# Reading a basic, greasy patch: mutations in an antibody Fv against LOB domain-containing protein 29

Q: What chemical problem does this site pose?

A: The target is LOB domain-containing protein 29, a plant protein from Pentapetalae; the sequence shown may be one domain of it. The site mixes two kinds of surface. Target Lys15, Arg18, Arg19 and Lys20 bring positive charge, while target Phe16, Leu17, Val26, Phe27, Ala49 and Ala53 offer greasy surface, with the small polar Ser50 among them. A binder has to satisfy both.

Target sequence: MKMRGCGNSPCGACKFLRRKCVKGCVFSPYFSYEQAAANFAAIHRVFGASNVAKLLAHLPMSDRSQAAVTVSYEAQARLQDPIYGCVSHIFALQQQVVNLQAQLAALKEEAAAHELSS

Q: What is the binder, and how far can these results be trusted?

A: It is an antibody Fv, with a heavy chain (HC) and a light chain (LC), each numbered sequentially from its first residue. The structures, and the direction of every change in binding, are computed predictions that no measurement has confirmed. Each variant is compared with the running best, which at first is the starting design.

Starting design: VH: QVQLQQPGSELVRPGASVKLSCKASGYSIDFDLVHWVKQRPGQGLEWIGNIDTYNGDTNYNEKFKRKATLTVDTSSNTAYMELSSLTSEDSAVYFCTVLPRPYWGQGTSVTVSS VL: DVVMTQTPLSLPVSLGDQASISCRSSQSVNESDGYNYLHWYLQKPGQSPKLLIYKISNRYSGVPDRFSGSGSGTDFTLKISRVEAEDLGVYFCSQERNFLLTFGGGTKLEIK

Predicted structure:
């Protein structure tokens, strides 16, 4: 189902920007949920509304919902960690992979030892 | 820092037109609602109209519908208001403002004199 | 159009007095998001308006707490608990329902 259009109520982006939300608004399909205006404030502060509008307009329609979520996540992450943003999450995941690989290697050695001893 | 820059004054003759500028600095104006406001000396504020800088849509106070024309040039980061058929009643300070961050230009004083 | 009626037009005070300015709208200024977009500005001679109070009662950044806004429905009030010399000027209420801006006629706060 399509998100609510810009009929009787402005989308979160237009609400934050205090502009009239008209049919064809680039943000309306992705920023019409309850906390959208607060999330868009972060997006605007970090990236700027014009930059995000250009990004969405240049993407295929099928990619735009995912891009809106990604931009929302990155904006929030940068406000919490201005240097690394979502990169700090990447570092944590990389360390987790290293740990899991070490566990796998240890289990493979244990399994090989059991086969030889039998 | 965000500023709306307007020329300080314009001297024009009755019957002429003038195009007032409002240039944003410190951010891109291309997704805003720019309002224009008139203030005659010693008087209150009158809303003239607004323009959506993304799609060009305008709303006008009926009093100014045949007086003012609002445009925007996003490549120069500037909003414009053209006032036509000037009379002494048009002598005033004209402000531009962008909400929700209440930035106001310093105003342009338009003087219409013979 | 929403008409804003502001009283008084002139408010002479002594420094340290309490001041109260009234603004009445001809119809509701409530938006579909549940907020009333009713604001108060102070304009000093030769300057652009400066925001004091937004959405009825919220003080803008840097505004002293001697300024307070209140109201509901169509009746709104700005109060200054202890007037200082820097508070002198013309006060305007405004509304922006449906993105159409209108202003009250102004109240000149001046020394007796």
């Amino acid at each position: 189902m399509k998100m609510r259009g810009c009929g009787n109520s402005p989308c979160g982006a237009c609400k934050f920007l205090r502009r009239k939300c008209v049919k064809g608004c680039v943000f309306s399909p992705y920023f019409s949920y309850e906390q959208a205006a607060a999330n868009f404030a972060a997006i605007h502060r970090v990236f700027g509304a014009s930059n995000v509008a250009k990004l969405l307009a240049h993407l295929p329609m099928s990619d735009r919902s995912q891009a809106a979520v990604t931009v929302s996540y990155e904006a929030q992450a940068r406000l919490q960690d201005p240097i690394y943003g979502c990169v700090s999450h990447i570092f944590a995941l990389q360390q987790q992979v290293v740990n899991l690989q070490a566990q796998l290697a240890a289990l493979k050695e244990e399994a090989a030892a059991h086969e030889l001893s039998s | 820092q965000v500023q709306l820059q307007q020329p300080g004054s314009e001297l024009v003759r009755p019957g002429a037109s003038v195009k007032l500028s409002c240039k944003a600095s410190g951010y891109s104006i291309d997704f805003d609602l720019v309002h224009w406001v008139k203030q005659r000396p010693g008087q209150g504020l009158e809303w003239i109209g607004n323009i959506d800088t993304y799609n060009g849509d305008t709303n006008y106070n009926e009093k100014f519908k045949r007086k003012a024309t609002l445009t925007v040039d996003t490549s120069s980061n500037t909003a414009y208001m053209e006032l036509s058929s000037l009379t002494s009643e048009d002598s005033a300070v004209y402000f531009c403002t962008v909400l929700p961050r209440p930035y106001w230009g310093q105003g342009t004083s338009v003087t219409v004199s013979s | 159009d929403v008409v804003m009626t502001q009283t008084p037009l002139s408010l002479p005070v002594s420094l340290g007095d309490q001041a109260s300015i009234s603004c009445r709208s001809s119809q509701s200024v409530n938006e579909s998001d549940g907020y009333n977009y009713l604001h108060w500005y102070l304009q000093k001679p030769g300057q652009s308006p400066k925001l004091l109070i937004y959405k009825i009662s919220n003080r803008y950044s840097g505004v002293p707490d001697r300024f307070s806004g209140s109201g509901s429905g169509t009746d709104f009030t700005l109060k200054i608990s202890r007037v200082e010399a820097e508070d002198l000027g013309v006060y305007f209420c405004s509304q922006e329902r449906n993105f159409l801006l209108t202003f009250g006629g102004g109240t000149k706060l001046e020394i007796k």

## LC tyrosine 37 to phenylalanine

Q: Is LC tyrosine 37 to phenylalanine, in CDR-L1, likely to be harmful to binding?

A: Yes, likely harmful: the variant is predicted to bind worse than the starting design, which remains the running best. The mutation removes a hydroxyl and keeps the ring. Neither design is placed on the target with any confidence, so the contacts cannot explain the loss.

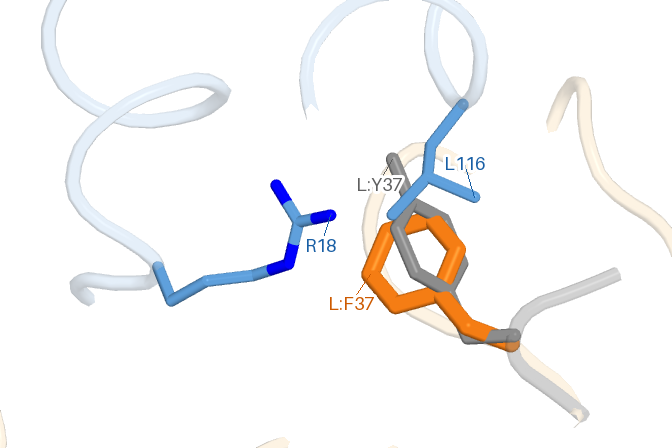
LC tyrosine 37 to phenylalanine near target Arg18 and Leu116, with the old side chain in gray, the new one in orange and the target's residues in blue; the old binder is laid onto the new pose. These views use one predicted model apiece and draw its polar contacts as dashes; the text follows the consensus of the predictions, so the two can differ.

## HC aspartate 52 to threonine

Q: Does the HC aspartate 52 to threonine variant, changed in CDR-H2, enhance binding of the binder to the target?

A: No, it is predicted to reduce binding, and the starting design stays the running best. The mutation swaps a negative side chain for a neutral polar one. Losing a negative charge could well hurt against so basic a surface, but that is only an inference, because neither complex has a dependable pose.

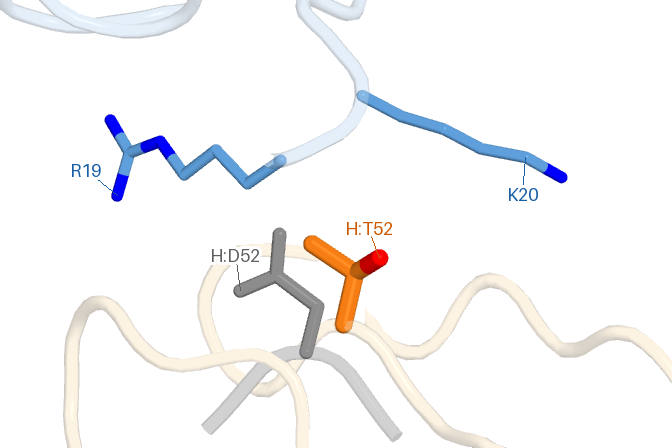
HC aspartate 52 to threonine, shown with target Arg19 and Lys20.

## HC tyrosine 54 to asparagine

Q: Does HC tyrosine 54 to asparagine, also in CDR-H2, sacrifice binding strength?

A: No, predicted strength improves by a large margin, and this variant becomes the running best. A large aromatic side chain gives way to a small polar one. The new Asn54 makes only slight contact with target Arg19, which is too little to account for so big a gain. With no reliable pose for the starting design, what Tyr54 was doing remains unknown.

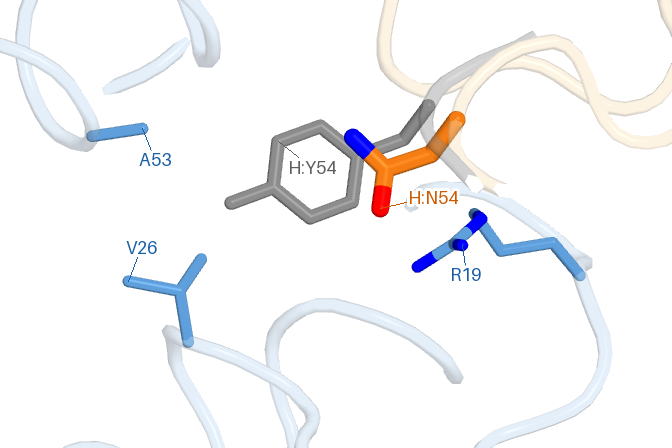
HC tyrosine 54 to asparagine, shown with target Arg19, Val26 and Ala53.

## HC aspartate 30 to glycine

Q: Kindly say what you would expect HC aspartate 30 to glycine, in CDR-H1, to do to the strength of binding, if anything.

A: Probably weaken it, and by a lot, according to the prediction; the mutation is not carried forward. In the running best, HC Asp30 hydrogen-bonds to target Ser50 and rests against it. Glycine has no side chain to do either, which may contribute to the loss. The variant has no trustworthy pose, so its replacement contacts cannot be read.

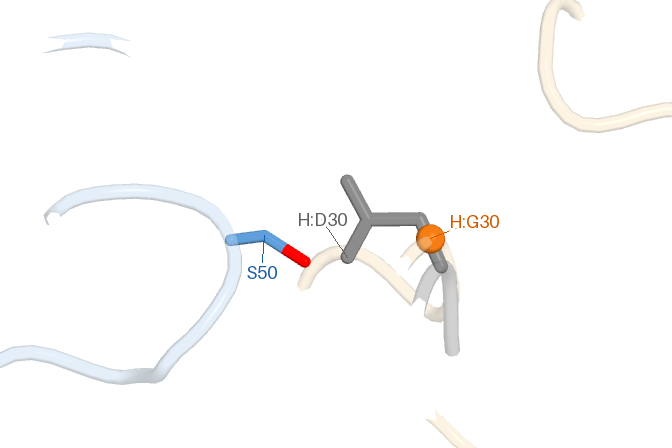
HC aspartate 30 to glycine, shown with target Ser50.

## HC phenylalanine 31 to tyrosine

Q: Is HC phenylalanine 31 to tyrosine, in CDR-H1, likely to strengthen binding?

A: No, it is probably neutral: the prediction is about the same as for the running best, which is kept. Phe31 sits against target Val26, Phe27, Ala49, Ser50 and Ala53, and Tyr31 touches the same five residues. The likely reason is that both side chains present an aromatic ring to this mostly greasy surface, and the added hydroxyl brings no new contact.

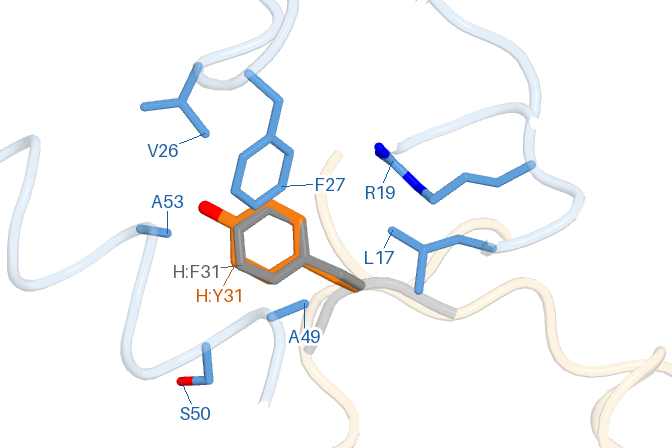
HC phenylalanine 31 to tyrosine, shown with target Leu17, Arg19, Val26, Phe27, Ala49, Ser50 and Ala53.

## HC aspartate 52 to glutamate

Q: Is the HC aspartate 52 to glutamate variant a stronger binder than the running best?

A: No, it is predicted to be far weaker, and the running best is unchanged. Asp52 forms a salt bridge with target Arg19. Glutamate keeps the negative charge but is longer, and the model no longer finds a convincing pose. The inference is that charge alone is not enough here and that side-chain length matters too.

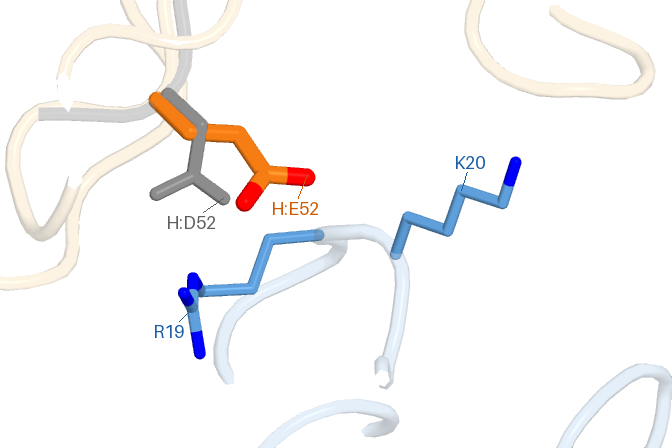
HC aspartate 52 to glutamate, shown with target Arg19 and Lys20; the variant is laid onto the earlier design's pose.

## LC phenylalanine 99 to tyrosine

Q: Is LC phenylalanine 99 to tyrosine, in CDR-L3, likely to be harmful to binding?

A: No, likely beneficial: the variant is predicted to bind better and becomes the running best. Before and after, residue 99 lies against target Arg18, Arg19 and Lys20. Tyrosine keeps the ring and adds a polar hydroxyl, which may suit such a charged neighborhood better. Elsewhere, LC Tyr35 gains contact with target Lys15, so the benefit may not arise at position 99 alone.

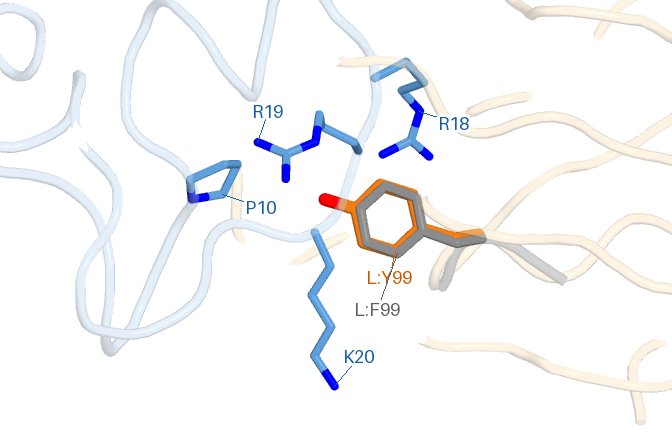
LC phenylalanine 99 to tyrosine, shown with target Pro10, Arg18, Arg19 and Lys20.

## HC aspartate 30 to glycine with HC phenylalanine 31 to tyrosine

Q: Does the variant combining HC aspartate 30 to glycine and HC phenylalanine 31 to tyrosine enhance binding of the binder to the target?

A: No, it is predicted to reduce binding greatly, so neither mutation is carried forward. Gly30 keeps only a faint touch on target Ser50, and the hydrogen bond from Asp30 is gone. Tyr31 gives up Ser50, reaches target Arg19 and hydrogen-bonds to the backbone of target Val26. Those gains evidently do not compensate in the prediction. Tyrosine 31 alone was neutral in an earlier background, which points suspicion at glycine 30 without proving it.

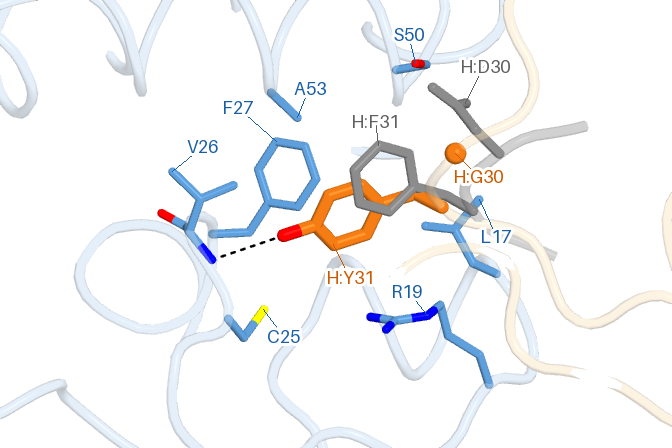
HC phenylalanine 31 to tyrosine and HC aspartate 30 to glycine, shown with target Leu17, Arg19, Cys25, Val26, Phe27, Ser50 and Ala53.

## HC phenylalanine 31 to tyrosine with HC arginine 101 to glutamate

Q: Does pairing HC phenylalanine 31 to tyrosine with HC arginine 101 to glutamate, in CDR-H3, sacrifice binding strength?

A: No, strength is preserved: the prediction is about level, and the running best stays. Tyr31 again keeps all the contacts of Phe31. Arg101 only grazes target Phe16, Leu17 and His44, and Glu101 has no lasting contact. HC Leu99 gains a contact with target Arg18, while HC Pro100 loses one there and LC Tyr35 leaves target Lys15. These small exchanges may roughly cancel.

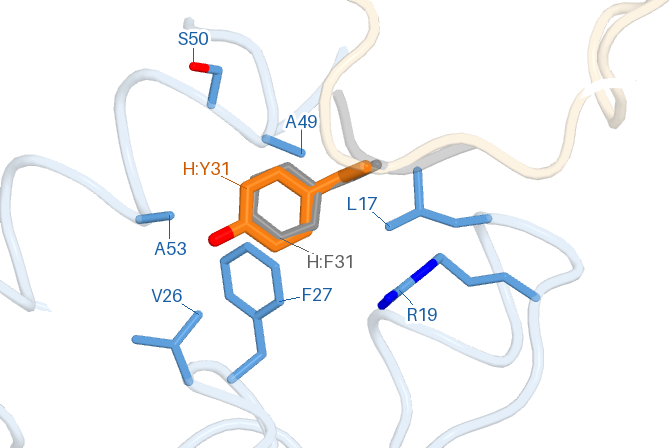
HC phenylalanine 31 to tyrosine, from the paired variant, shown with target Leu17, Arg19, Val26, Phe27, Ala49, Ser50 and Ala53.

## HC arginine 101 to glutamate with LC isoleucine 56 to threonine

Q: Kindly say what you would expect HC arginine 101 to glutamate, together with LC isoleucine 56 to threonine in CDR-L2, to do to the strength of binding, if anything.

A: Probably strengthen it: the pair is predicted to bind better, and both mutations enter the running best. Glu101 lightly touches target His44, and HC Leu99 gains contact with target Arg18. Against that, LC Tyr35 loses target Lys15, and the backbone of LC Glu96 loses a hydrogen bond to target Arg18. Residue 56 has no lasting contact with the target in either form. Replacing a positive side chain with a negative one plausibly suits this basic site, but the pair does not show which mutation deserves the credit.

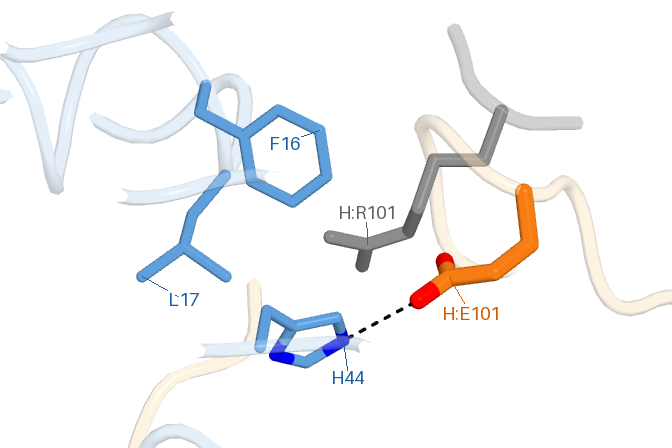
HC arginine 101 to glutamate, shown with target Phe16, Leu17 and His44.

## LC aspartate 33 to threonine

Q: Is LC aspartate 33 to threonine, in CDR-L1, likely to strengthen binding?

A: No, it probably weakens it, with a large predicted loss, and the running best stands. Asp33 packs against target Lys15 and forms a salt bridge with it. Threonine carries no charge and cannot replace that salt bridge, a likely reason for the drop. The variant's own pose is too uncertain to interpret.

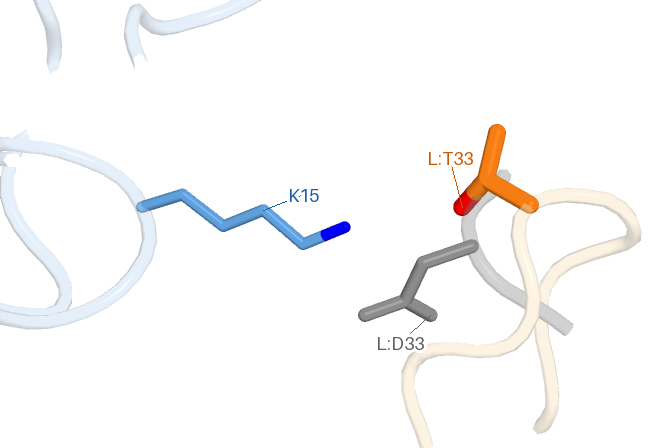
LC aspartate 33 to threonine, shown with target Lys15; the variant is laid onto the earlier design's pose.

## HC aspartate 30 to glycine, in the newer background

Q: Is the HC aspartate 30 to glycine variant a stronger binder than the running best, now that the running best carries LC Tyr99, HC Glu101 and LC Thr56?

A: Yes, it is predicted to be stronger, and it becomes the running best. The hydrogen bond from Asp30 to target Ser50 is lost, and Gly30 merely brushes that residue. However, the backbone of HC Ile29 now hydrogen-bonds to Ser50, and HC Phe31 adds contacts with target Leu17 and Arg19. These gains may outweigh the loss. The same mutation was predicted to be very harmful earlier, so its effect appears to depend on the background; the contacts do not reveal which earlier change matters.

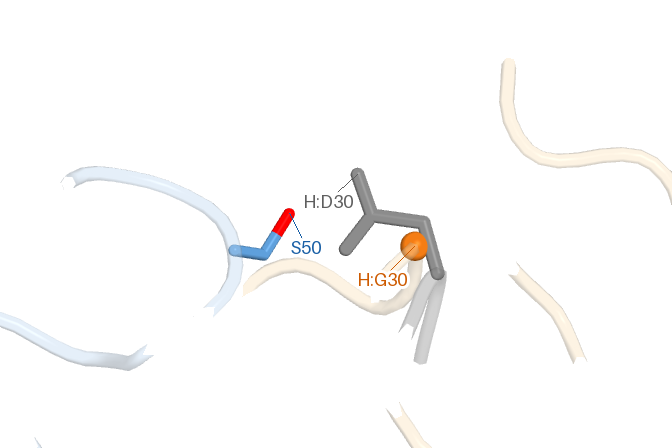
HC aspartate 30 to glycine in the newer background, shown with target Ser50.

## HC aspartate 52 to leucine

Q: Is HC aspartate 52 to leucine likely to be harmful to binding?

A: Yes, likely very harmful, by prediction, and the running best is kept. Asp52 holds its salt bridge with target Arg19. Leucine is uncharged and greasy, so it cannot form one, which probably explains much of the loss. No reliable pose remains for the variant.

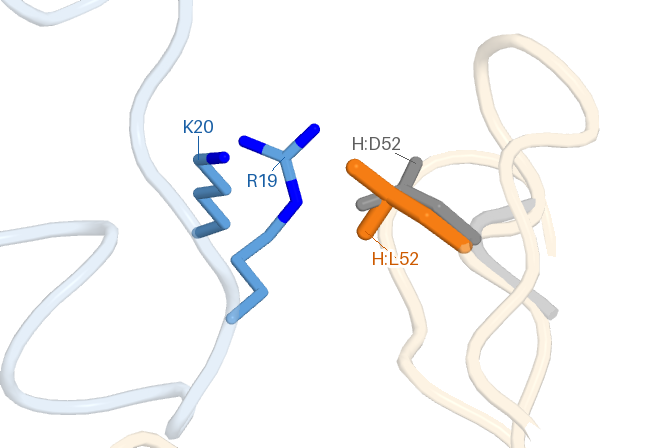
HC aspartate 52 to leucine, shown with target Arg19 and Lys20; the variant is laid onto the earlier design's pose.

## HC phenylalanine 31 to leucine

Q: Does the HC phenylalanine 31 to leucine variant enhance binding of the binder to the target?

A: No, it is predicted to reduce binding severely, and the running best stays in place. Phe31 touches target Cys14, Leu17, Arg19, Val26, Phe27, Ala49, Ser50 and Ala53. Leucine is greasy too, but smaller and without a ring. Since tyrosine was tolerated here, the aromatic ring seems to be what matters, though the variant lacks a pose that could confirm it.

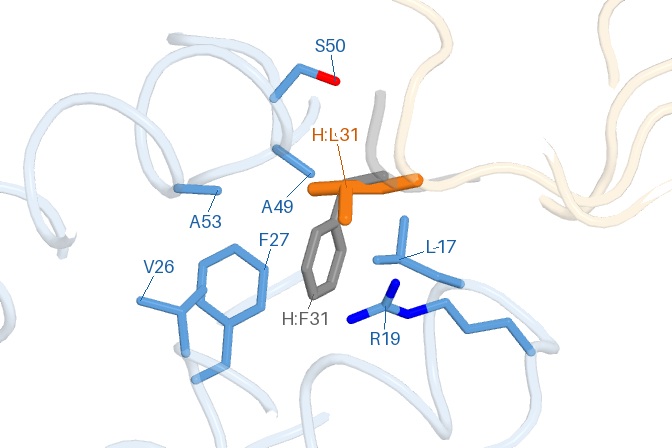
HC phenylalanine 31 to leucine, shown with target Leu17, Arg19, Val26, Phe27, Ala49, Ser50 and Ala53.

## The overall best design

Q: Which design comes out on top?

A: The overall best carries HC Asn54, LC Tyr99, HC Glu101, LC Thr56 and HC Gly30. It is predicted to bind far better than the starting design, and its modelled interface is a confident one.

Overall best design: VH: QVQLQQPGSELVRPGASVKLSCKASGYSIGFDLVHWVKQRPGQGLEWIGNIDTNNGDTNYNEKFKRKATLTVDTSSNTAYMELSSLTSEDSAVYFCTVLPEPYWGQGTSVTVSS VL: DVVMTQTPLSLPVSLGDQASISCRSSQSVNESDGYNYLHWYLQKPGQSPKLLIYKTSNRYSGVPDRFSGSGSGTDFTLKISRVEAEDLGVYFCSQERNYLLTFGGGTKLEIK

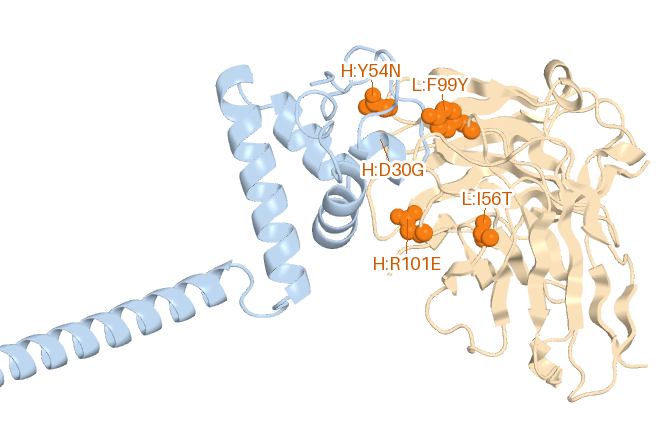
The whole final complex, with the target in pale blue, the binder in pale orange and the side chains that differ from the start as orange spheres.

## What this target wants from a binder

Q: Which positions carry the interface, and what does each need?

A: The predictions favor acids placed against the basic residues. HC Asp52 pairs with target Arg19, and threonine, glutamate and leucine all fare worse there, so both charge and length seem to count. LC Asp33 pairs with target Lys15, and threonine is a poor substitute. LC Glu31 and LC Glu96 form salt bridges with target Arg18 in the final model, though neither was varied.

HC position 31 favors an aromatic ring over the greasy surface: phenylalanine and tyrosine are predicted to be about equal, leucine far worse. LC position 99 favors tyrosine over phenylalanine beside target Arg18, Arg19 and Lys20. At LC position 37, tyrosine also looks preferable, for reasons the contacts leave open.

Q: What should a designer avoid, and where is caution due?

A: The predictions advise against removing the acids at HC 52 and LC 33, or the ring at HC 31. At HC 54, asparagine is strongly favored over tyrosine, without a clear cause. Glutamate at HC 101 is promising, and in the final model it hydrogen-bonds to target His44, but its gain came together with LC Thr56. Glycine at HC 30 is favored only in the later background, so it is best retested whenever its surroundings change.